Nanobody design against small nuclear ribonucleoprotein E

Target, eukaryotic small nuclear ribonucleoprotein E: MASTKVQRIMTQPINLIFRFLQSKARIQIWLFEQKDLRIEGRITGFDEYMNLVLDEAEEVSIKKNTRKPLGRILLKGDNITLMMNTGK

Starting binder, a 124-residue nanobody: QVQLVESGGGLVQAGDSLTLSCAASGRTSSIVAVGWFRQHPGKEREFVASIEFSSGSTYYADSVKGRFTISRDDVKNMVYLQMNSLKPEDTAVYYCAAISSYLRGGREKLRAYWGQGTQVTVSS

Folding the sequences together gives this model.
Amino acid sequence: MASTKVQRIMTQPINLIFRFLQSKARIQIWLFEQKDLRIEGRITGFDEYMNLVLDEAEEVSIKKNTRKPLGRILLKGDNITLMMNTGK
Amino acid sequence: QVQLVESGGGLVQAGDSLTLSCAASGRTSSIVAVGWFRQHPGKEREFVASIEFSSGSTYYADSVKGRFTISRDDVKNMVYLQMNSLKPEDTAVYYCAAISSYLRGGREKLRAYWGQGTQVTVSS
Repeated sequence: MASTKVQRIMTQPINLIFRFLQSKARIQIWLFEQKDLRIEGRITGFDEYMNLVLDEAEEVSIKKNTRKPLGRILLKGDNITLMMNTGK
Repeated sequence: QVQLVESGGGLVQAGDSLTLSCAASGRTSSIVAVGWFRQHPGKEREFVASIEFSSGSTYYADSVKGRFTISRDDVKNMVYLQMNSLKPEDTAVYYCAAISSYLRGGREKLRAYWGQGTQVTVSS
């Protein structure tokens, strides 16, 4: 079920990182205390503080229904609330 | 604190096998997963394989599926990468990384620790 997958992802982030590295899935990342803007991209690496390297990253505004290309970024792990596979 | 040491690299011919080892020391009970990465000359590190300790689940990059196997010896705090049917394209520095979990203020935090790397060279 979709809700069960979301709960597992939120409670076991370690499984997420390696799983997404293997699958090269495009993921959507929800940010701490940010209700509108989300980040999408493909995880390609991480540093020792678990900041994530994302390729082909986009900033997604849910309210404006817009996307801004960001290219390759480093996203601080402490800002991540949720990660999910977009199915793309 | 976790320390990782890779070993087992070397020069081999195409078609040969090698086993890499990742030895963990320090606060090893905090480790929840180990992964292998490799770095080709002039390129960024890429994911190779990983094992999750609690579930035993393994994951492999498409380029190594069927040829590489990751395994764990919990008693010895060792993780192994068995590399069969090696190709020149597998030439790289191989790194292991351990992901530790700890609690701070009741919240789970993660930290990654990396080894120094071991060179694998596959000649044609």

Residues are numbered sequentially along each chain, not by an antibody scheme. All structures and binding effects described here are inferred by computation, and none is measured.

The site combines a target helix carrying Ile14, Asn15, Phe18, Arg19, Leu21 and Gln22 with neighbouring strand residues Phe46 and Met50. Around this largely hydrophobic patch lie Glu48, Tyr49, Arg72 and Asp78. The starting binder surrounds the target's Phe18 with Ala33 from CDR1, Ser50 from CDR2, Ile99 from CDR3, and framework residues Phe37 and Phe47. Binder Ala112 shares a backbone hydrogen bond with target Glu48, while binder Glu44, Lys109 and Arg111 form salt bridges with target Arg72, Asp78 and Glu48, respectively. Each candidate makes one swap in the best design so far, initially the starting binder.

Candidate 1. With Ile99 swapped to Tyr in CDR3, the binder is predicted to hold the target more loosely. The isoleucine sits among the target's Ile14, Phe18, Phe46 and Met50, all nonpolar. The tyrosine variant cannot be placed reliably on the target, so its contacts are unknown. One possibility is that a hydroxyl group is poorly suited to such greasy surroundings. Ile99 stays.

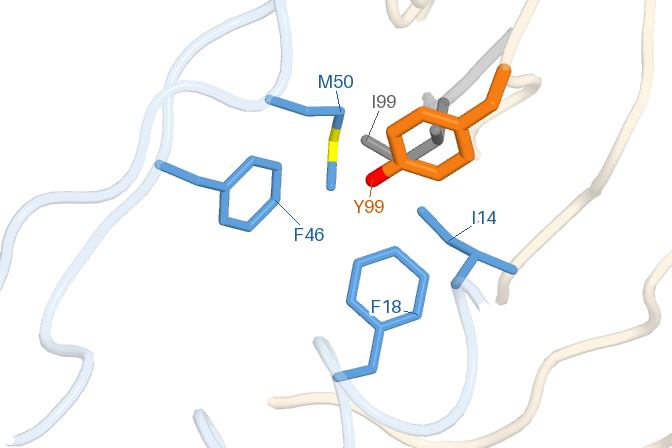
Binder Ile99 to Tyr, with the old side chain in gray, the new one in orange, and target Ile14, Phe18, Phe46 and Met50 in blue. Throughout, dashed lines are the polar contacts of just the one model drawn; some don't hold up in repeat predictions, and the text doesn't count them.

Candidate 2. Ala33 to Tyr, in CDR1, weakens predicted binding. The alanine's methyl group rests against Ile14 and Phe18 on the target helix. With tyrosine there, no dependable binding arrangement emerges. A large ring probably needs more room than this close approach to the helix allows, and the swap is dropped.

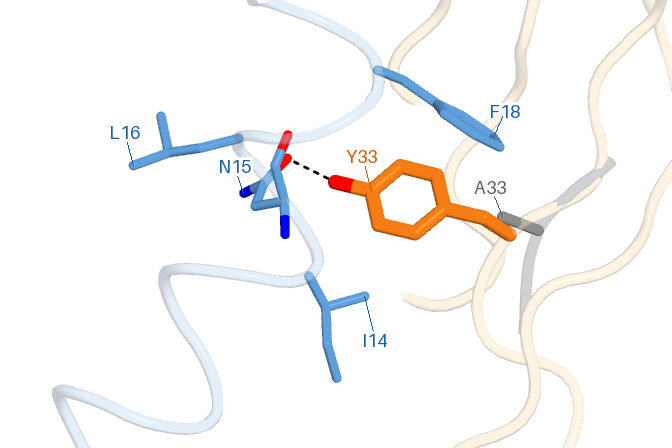
Binder Ala33 to Tyr beside target Ile14, Asn15, Leu16 and Phe18.

Candidate 3. The Arg111 to Tyr variant is expected to engage the target less strongly than the best design so far. This CDR3 arginine pairs with the target's Glu48 and lies against Tyr49. Tyrosine has neither the positive charge nor the flexible reach, which may account for the loss, although the variant's position on the target is too uncertain to tell. Arg111 is retained.

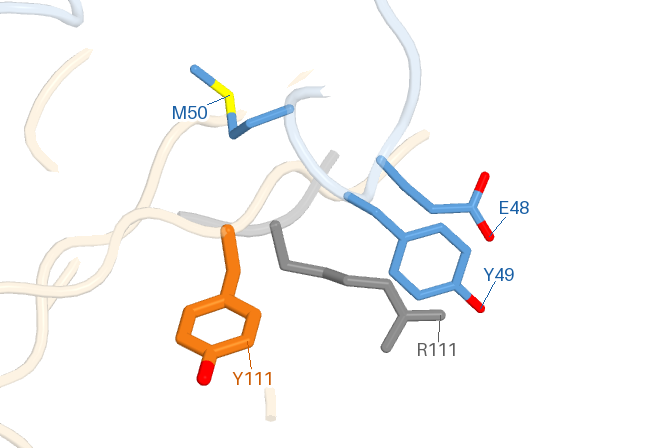
Binder Arg111 to Tyr near target Glu48, Tyr49 and Met50.

Candidate 4. The Ser50 to Gly swap in CDR2 greatly boosts predicted affinity. Serine presses on the target's Phe18, whereas glycine only grazes it, and binder Phe37 also loses its contact with that ring. A likely reading is that the serine crowds Phe18, and that removing the side chain lets the two surfaces settle together. This becomes the best design so far, and Gly50 is carried forward.

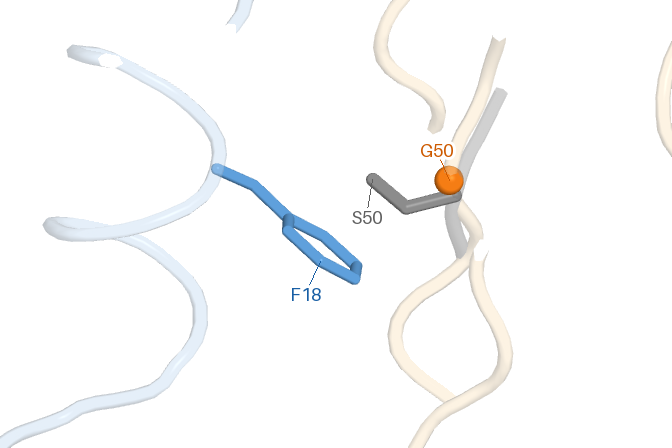
Binder Ser50 to Gly next to target Phe18.

Candidate 5. With Tyr59 swapped to Ala in CDR2, the modelled binder holds the target much more loosely. Tyrosine spans Phe18, Arg19 and Gln22 along the target helix, but alanine reaches only Phe18. The hydrogen bond from binder Tyr60's backbone to Gln22 also goes, as does the packing of binder Glu44 against target Arg72. A new contact between binder Glu52 and target Asn15 does not make up for this. The broad ring appears to steady this side of the interface, and it stays.

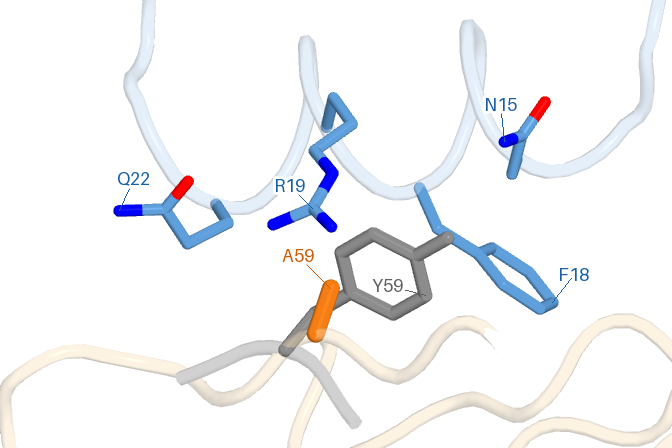
Binder Tyr59 to Ala beside target Asn15, Phe18, Arg19 and Gln22.

Candidate 6. Glu108 to Met, in CDR3, has essentially no effect on predicted binding. Glutamate lies against the target's Met10, and methionine lies against Pro13 instead. Trading one peripheral contact for another seems to be an even exchange, despite the loss of charge. The design keeps Glu108.

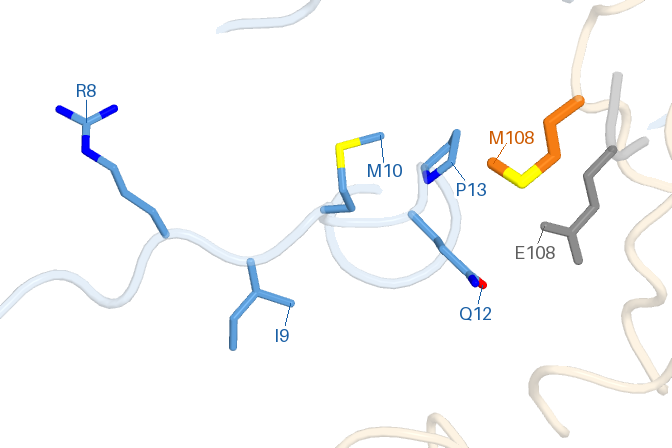
Binder Glu108 to Met near target Arg8, Ile9, Met10, Gln12 and Pro13.

Candidate 7. The Ile99 to Trp variant is computed to engage the target about as strongly as the best design so far. In that design, isoleucine touches the target's Ile14, Phe46 and Met50. Tryptophan keeps these and adds Phe18. Binder Arg111 gains a salt bridge with target Glu48 but gives up a hydrogen bond to its backbone, while binder Leu110 and Glu44 lose their packing against target Met50 and Arg72, respectively. The gains and losses plausibly cancel. Size alone is therefore an unlikely explanation for the tyrosine result, though that swap was made with Ser50 still present. Ile99 remains.

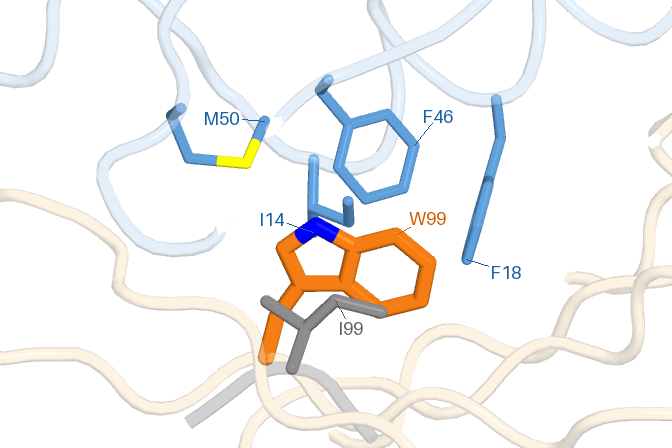
Binder Ile99 to Trp among target Ile14, Phe18, Phe46 and Met50.

Candidate 8. The Thr58 to His swap in CDR2 leaves predicted affinity about where it was. Both side chains merely brush the target's Gln22, and the only other change is that binder Ala33 slips off target Ile14. Position 58 seems too far from the target for its chemistry to matter much. The swap is not adopted.

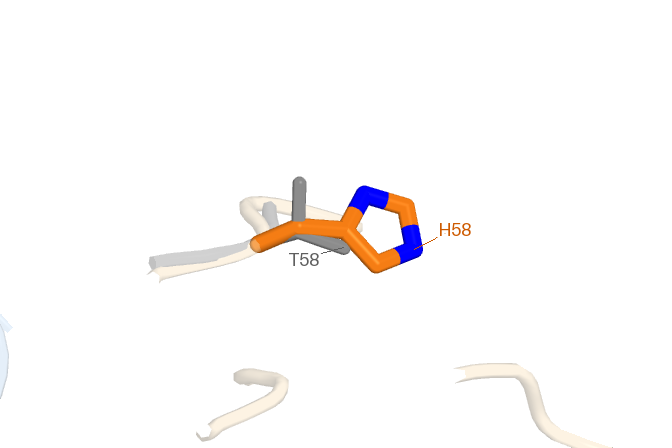
Binder Thr58 to His, with no target residue close enough to be drawn.

Candidate 9. With Ala33 swapped to Met, the binder is expected to grip the target more loosely. Methionine keeps the alanine's contacts with target Ile14 and Phe18 and adds Asn15, which binder Glu52 now touches as well. The extra contacts do not amount to a better fit. Taken with the tyrosine result, this suggests that position 33 has little spare room, even for a flexible side chain. Ala33 stays.

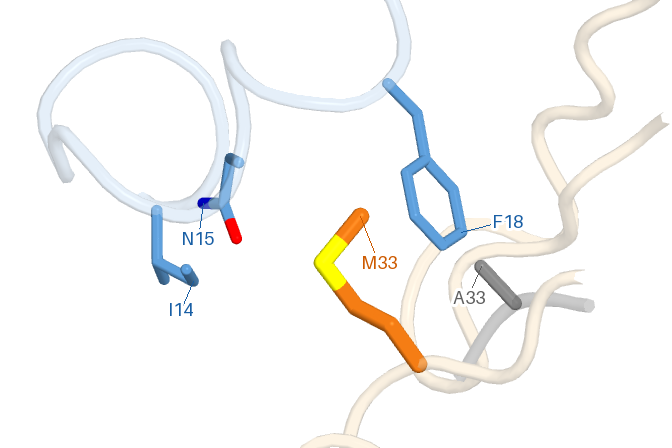
Binder Ala33 to Met against target Ile14, Asn15 and Phe18.

Candidate 10. Leu110 to Ile, in CDR3, weakens binding in the model. Leucine touches both Ile14 and Met50 of the target, while isoleucine keeps only Met50. The salt bridge from binder Lys109 to target Asp78 is also lost. The two side chains are equally large and similarly nonpolar, so shape is the likelier cause: isoleucine branches nearer the backbone and may not reach Ile14 as easily. Leu110 is kept.

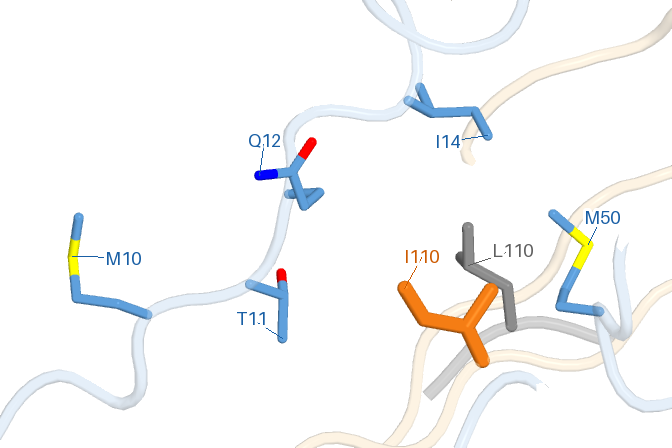
Binder Leu110 to Ile near target Met10, Thr11, Gln12, Ile14 and Met50.

Candidate 11. The Gly35 to Asn variant is predicted to engage the target far less strongly than the best design so far. This CDR1 glycine lies just within reach of the target's Phe18. With asparagine, the complex cannot be modelled with any certainty. An amide here would probably be shut in near an aromatic ring with little space and few hydrogen-bond partners. The swap is discarded.

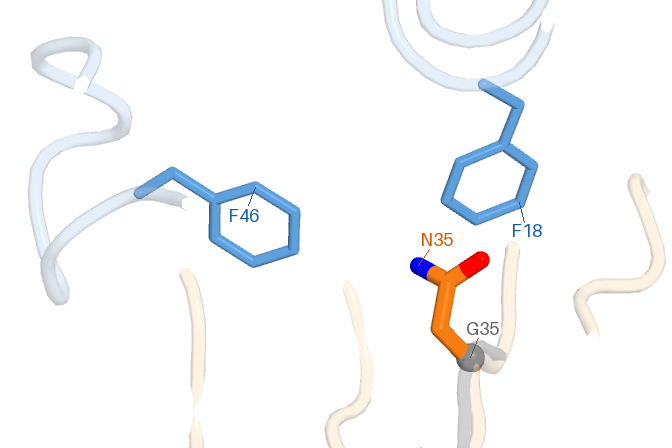
Binder Gly35 to Asn, with the variant laid onto the earlier design's pose, near target Phe18 and Phe46.

Candidate 12. The Ala112 to Gly swap in CDR3 compromises computed affinity. The backbone hydrogen bond with target Glu48 survives, but the alanine's packing against Phe46 and Glu48 disappears, and binder Arg111 loses touch with target Tyr49. The methyl group appears to fill useful space, and glycine may also make the loop floppier. Ala112 is retained.

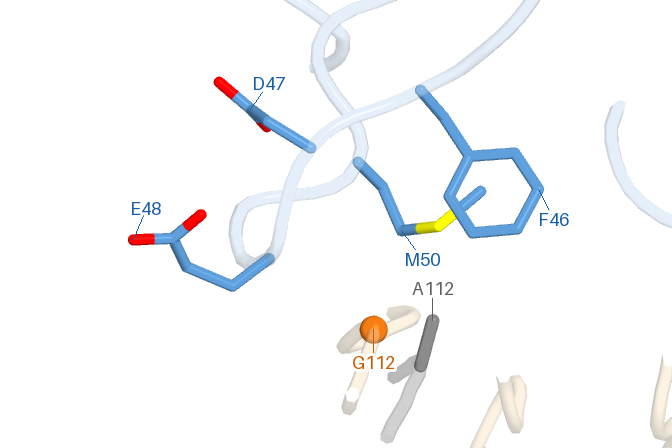
Binder Ala112 to Gly beside target Phe46, Asp47, Glu48 and Met50.

Candidate 13. With Leu110 swapped to Asp, the binder is predicted to hold the target about as well as the best design so far. Aspartate, despite its charge, keeps the leucine's contacts with target Ile14 and Met50. Binder Ala33 loses Ile14, and the salt bridge between binder Lys109 and target Asp78 breaks. That bridge also breaks with isoleucine, so its loss alone does not explain the earlier drop. Aspartate branches at the same point as leucine, which suggests that shape counts for more than hydrophobicity here. Leu110 stays.

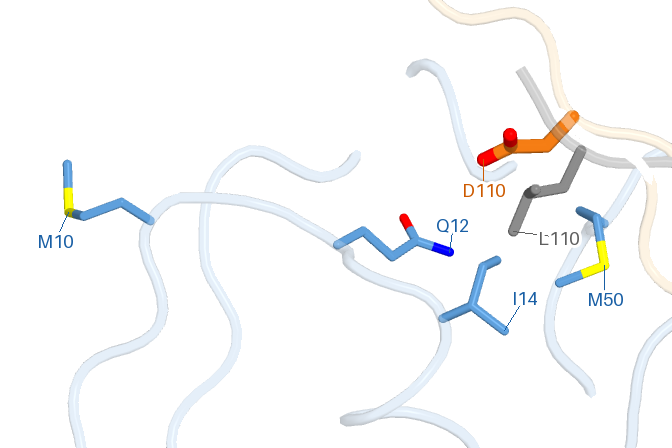
Binder Leu110 to Asp near target Met10, Gln12, Ile14 and Met50.

Candidate 14. Tyr59 to Glu weakens expected binding. Glutamate still touches the target's Phe18 and Arg19 and forms a salt bridge with Arg19, but it loses Gln22. As with alanine, the hydrogen bond from binder Tyr60 to Gln22 and the packing of binder Glu44 against target Arg72 vanish, while binder Glu52 picks up target Asn15. Binder Ile99 also comes away from target Phe46. The penalty is smaller than for alanine, but a charge pair seems unable to replace the ring's coverage of the helix. Tyr59 remains.

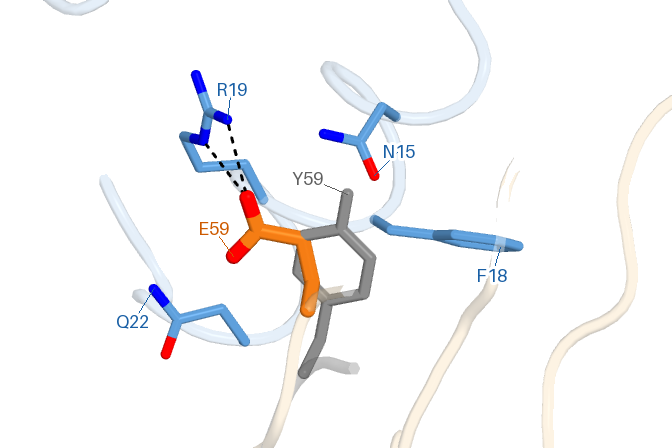
Binder Tyr59 to Glu beside target Asn15, Phe18, Arg19 and Gln22.

Candidate 15. The Gly50 to Val variant is modelled as engaging the target less strongly than the best design so far. Valine makes the firm contact with target Phe18 that glycine lacks. However, binder Phe47 loses Phe18, binder Ala33 loses target Ile14, and binder Arg111 loses its hydrogen bond to the backbone of target Glu48. Even a nonpolar side chain here seems to act as a wedge. Gly50 is kept.

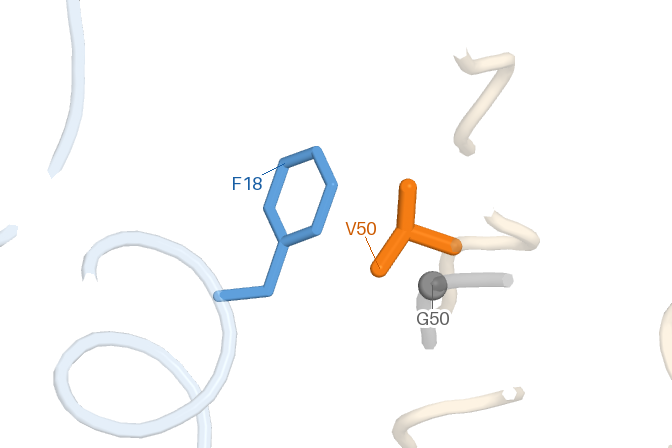
Binder Gly50 to Val next to target Phe18.

Candidate 16. The Arg104 to Glu swap in CDR3 boosts predicted affinity. Neither residue makes a lasting contact with the target, and the only change at the interface is that binder Ile99 loses target Met50, so the contacts do not explain the gain. The charge reversal might act on the loop's shape or through longer-range electrostatics. Glu104 joins Gly50 in the best design so far.

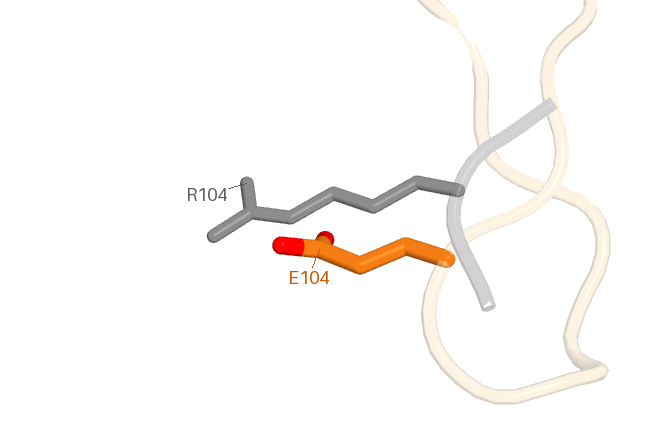
Binder Arg104 to Glu, with no target residue near enough to be drawn.

Candidate 17. With Gly50 swapped back to Ser, the binder is computed to hold the target much more loosely. Glycine only skims the target's Phe18, and restoring serine leaves no trustworthy placement of the binder. This mirrors candidate 4, now with Glu104 present. Serine is penalised more heavily than valine, so polarity beside the ring may add to the cost of crowding it. Gly50 stays.

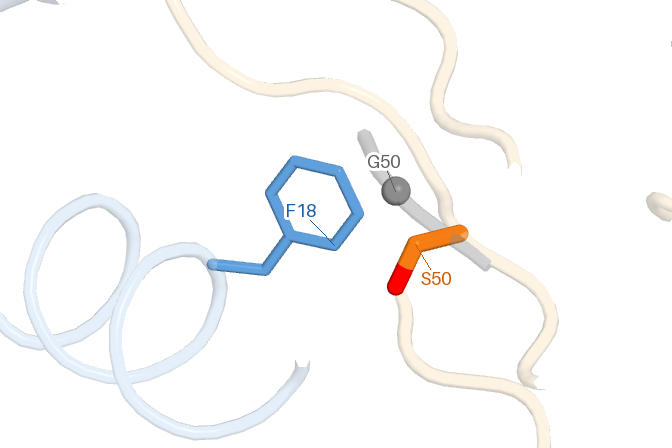
Binder Gly50 to Ser next to target Phe18.

Candidate 18. Glu108 to Leu weakens predicted binding. In the best design so far, glutamate only brushes the target's Thr11, and leucine touches Met10 just as lightly. These faint contacts do not account for the drop. Together with methionine, the result gives no sign that a hydrophobic side chain helps at this edge. Glu108 is retained.

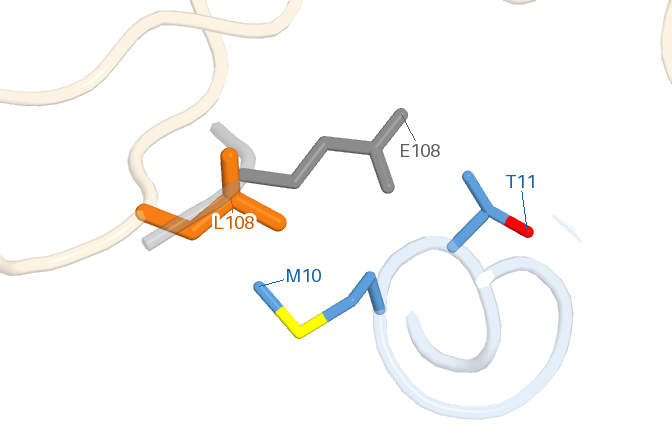
Binder Glu108 to Leu near target Met10 and Thr11.

Candidate 19. The Gly35 to Ala variant is expected to engage the target more strongly than the best design so far. The added methyl group turns a glancing approach to target Phe18 into real packing, and binder Phe37 gains a contact with target Gly45. There appears to be a small nonpolar gap here that suits alanine but not the larger, polar asparagine. Ala35 is kept.

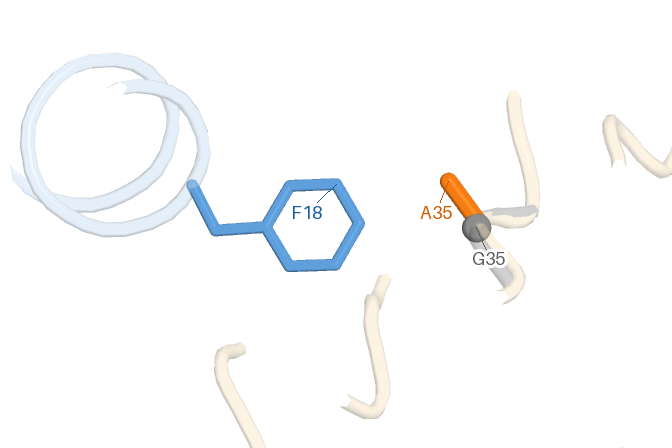
Binder Gly35 to Ala next to target Phe18.

Candidate 19 is the best design overall, combining Gly35 to Ala, Ser50 to Gly and Arg104 to Glu. It is predicted to bind far better than the starting binder, and its interface is modelled with confidence.

Final binder: QVQLVESGGGLVQAGDSLTLSCAASGRTSSIVAVAWFRQHPGKEREFVAGIEFSSGSTYYADSVKGRFTISRDDVKNMVYLQMNSLKPEDTAVYYCAAISSYLEGGREKLRAYWGQGTQVTVSS

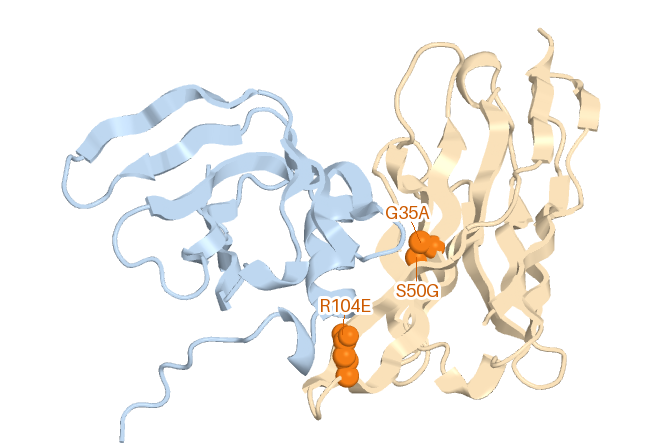
The whole final complex, with the target in pale blue, the binder in pale orange, and the side chains that differ from the start as orange spheres.

The predictions favor a binder that makes a snug, nonpolar seat for the target's Phe18 and neighbouring Ile14. That means small residues on the binder side: alanine at 33 and 35, and glycine at 50. Larger or polar replacements at these positions lower predicted affinity, even when they add contacts. Binder position 99 suits a hydrophobic side chain reaching toward target Ile14, Phe18 and Phe46, with tryptophan offering no advantage over isoleucine and tyrosine disfavored.

Around that core, the predictions favor tyrosine at binder position 59 to cover target Phe18, Arg19 and Gln22, and arginine at 111 and alanine at 112 to meet target Phe46, Glu48 and Tyr49. Position 110, beside target Met50, accepts leucine or the similarly branched aspartate better than isoleucine. Glutamate is preferred to arginine at 104 for reasons the contacts leave open, while the swaps at 58 and 108 bring no predicted gain. The main things to avoid are crowding Phe18, giving up the ring at 59, and removing the methyl group at 112.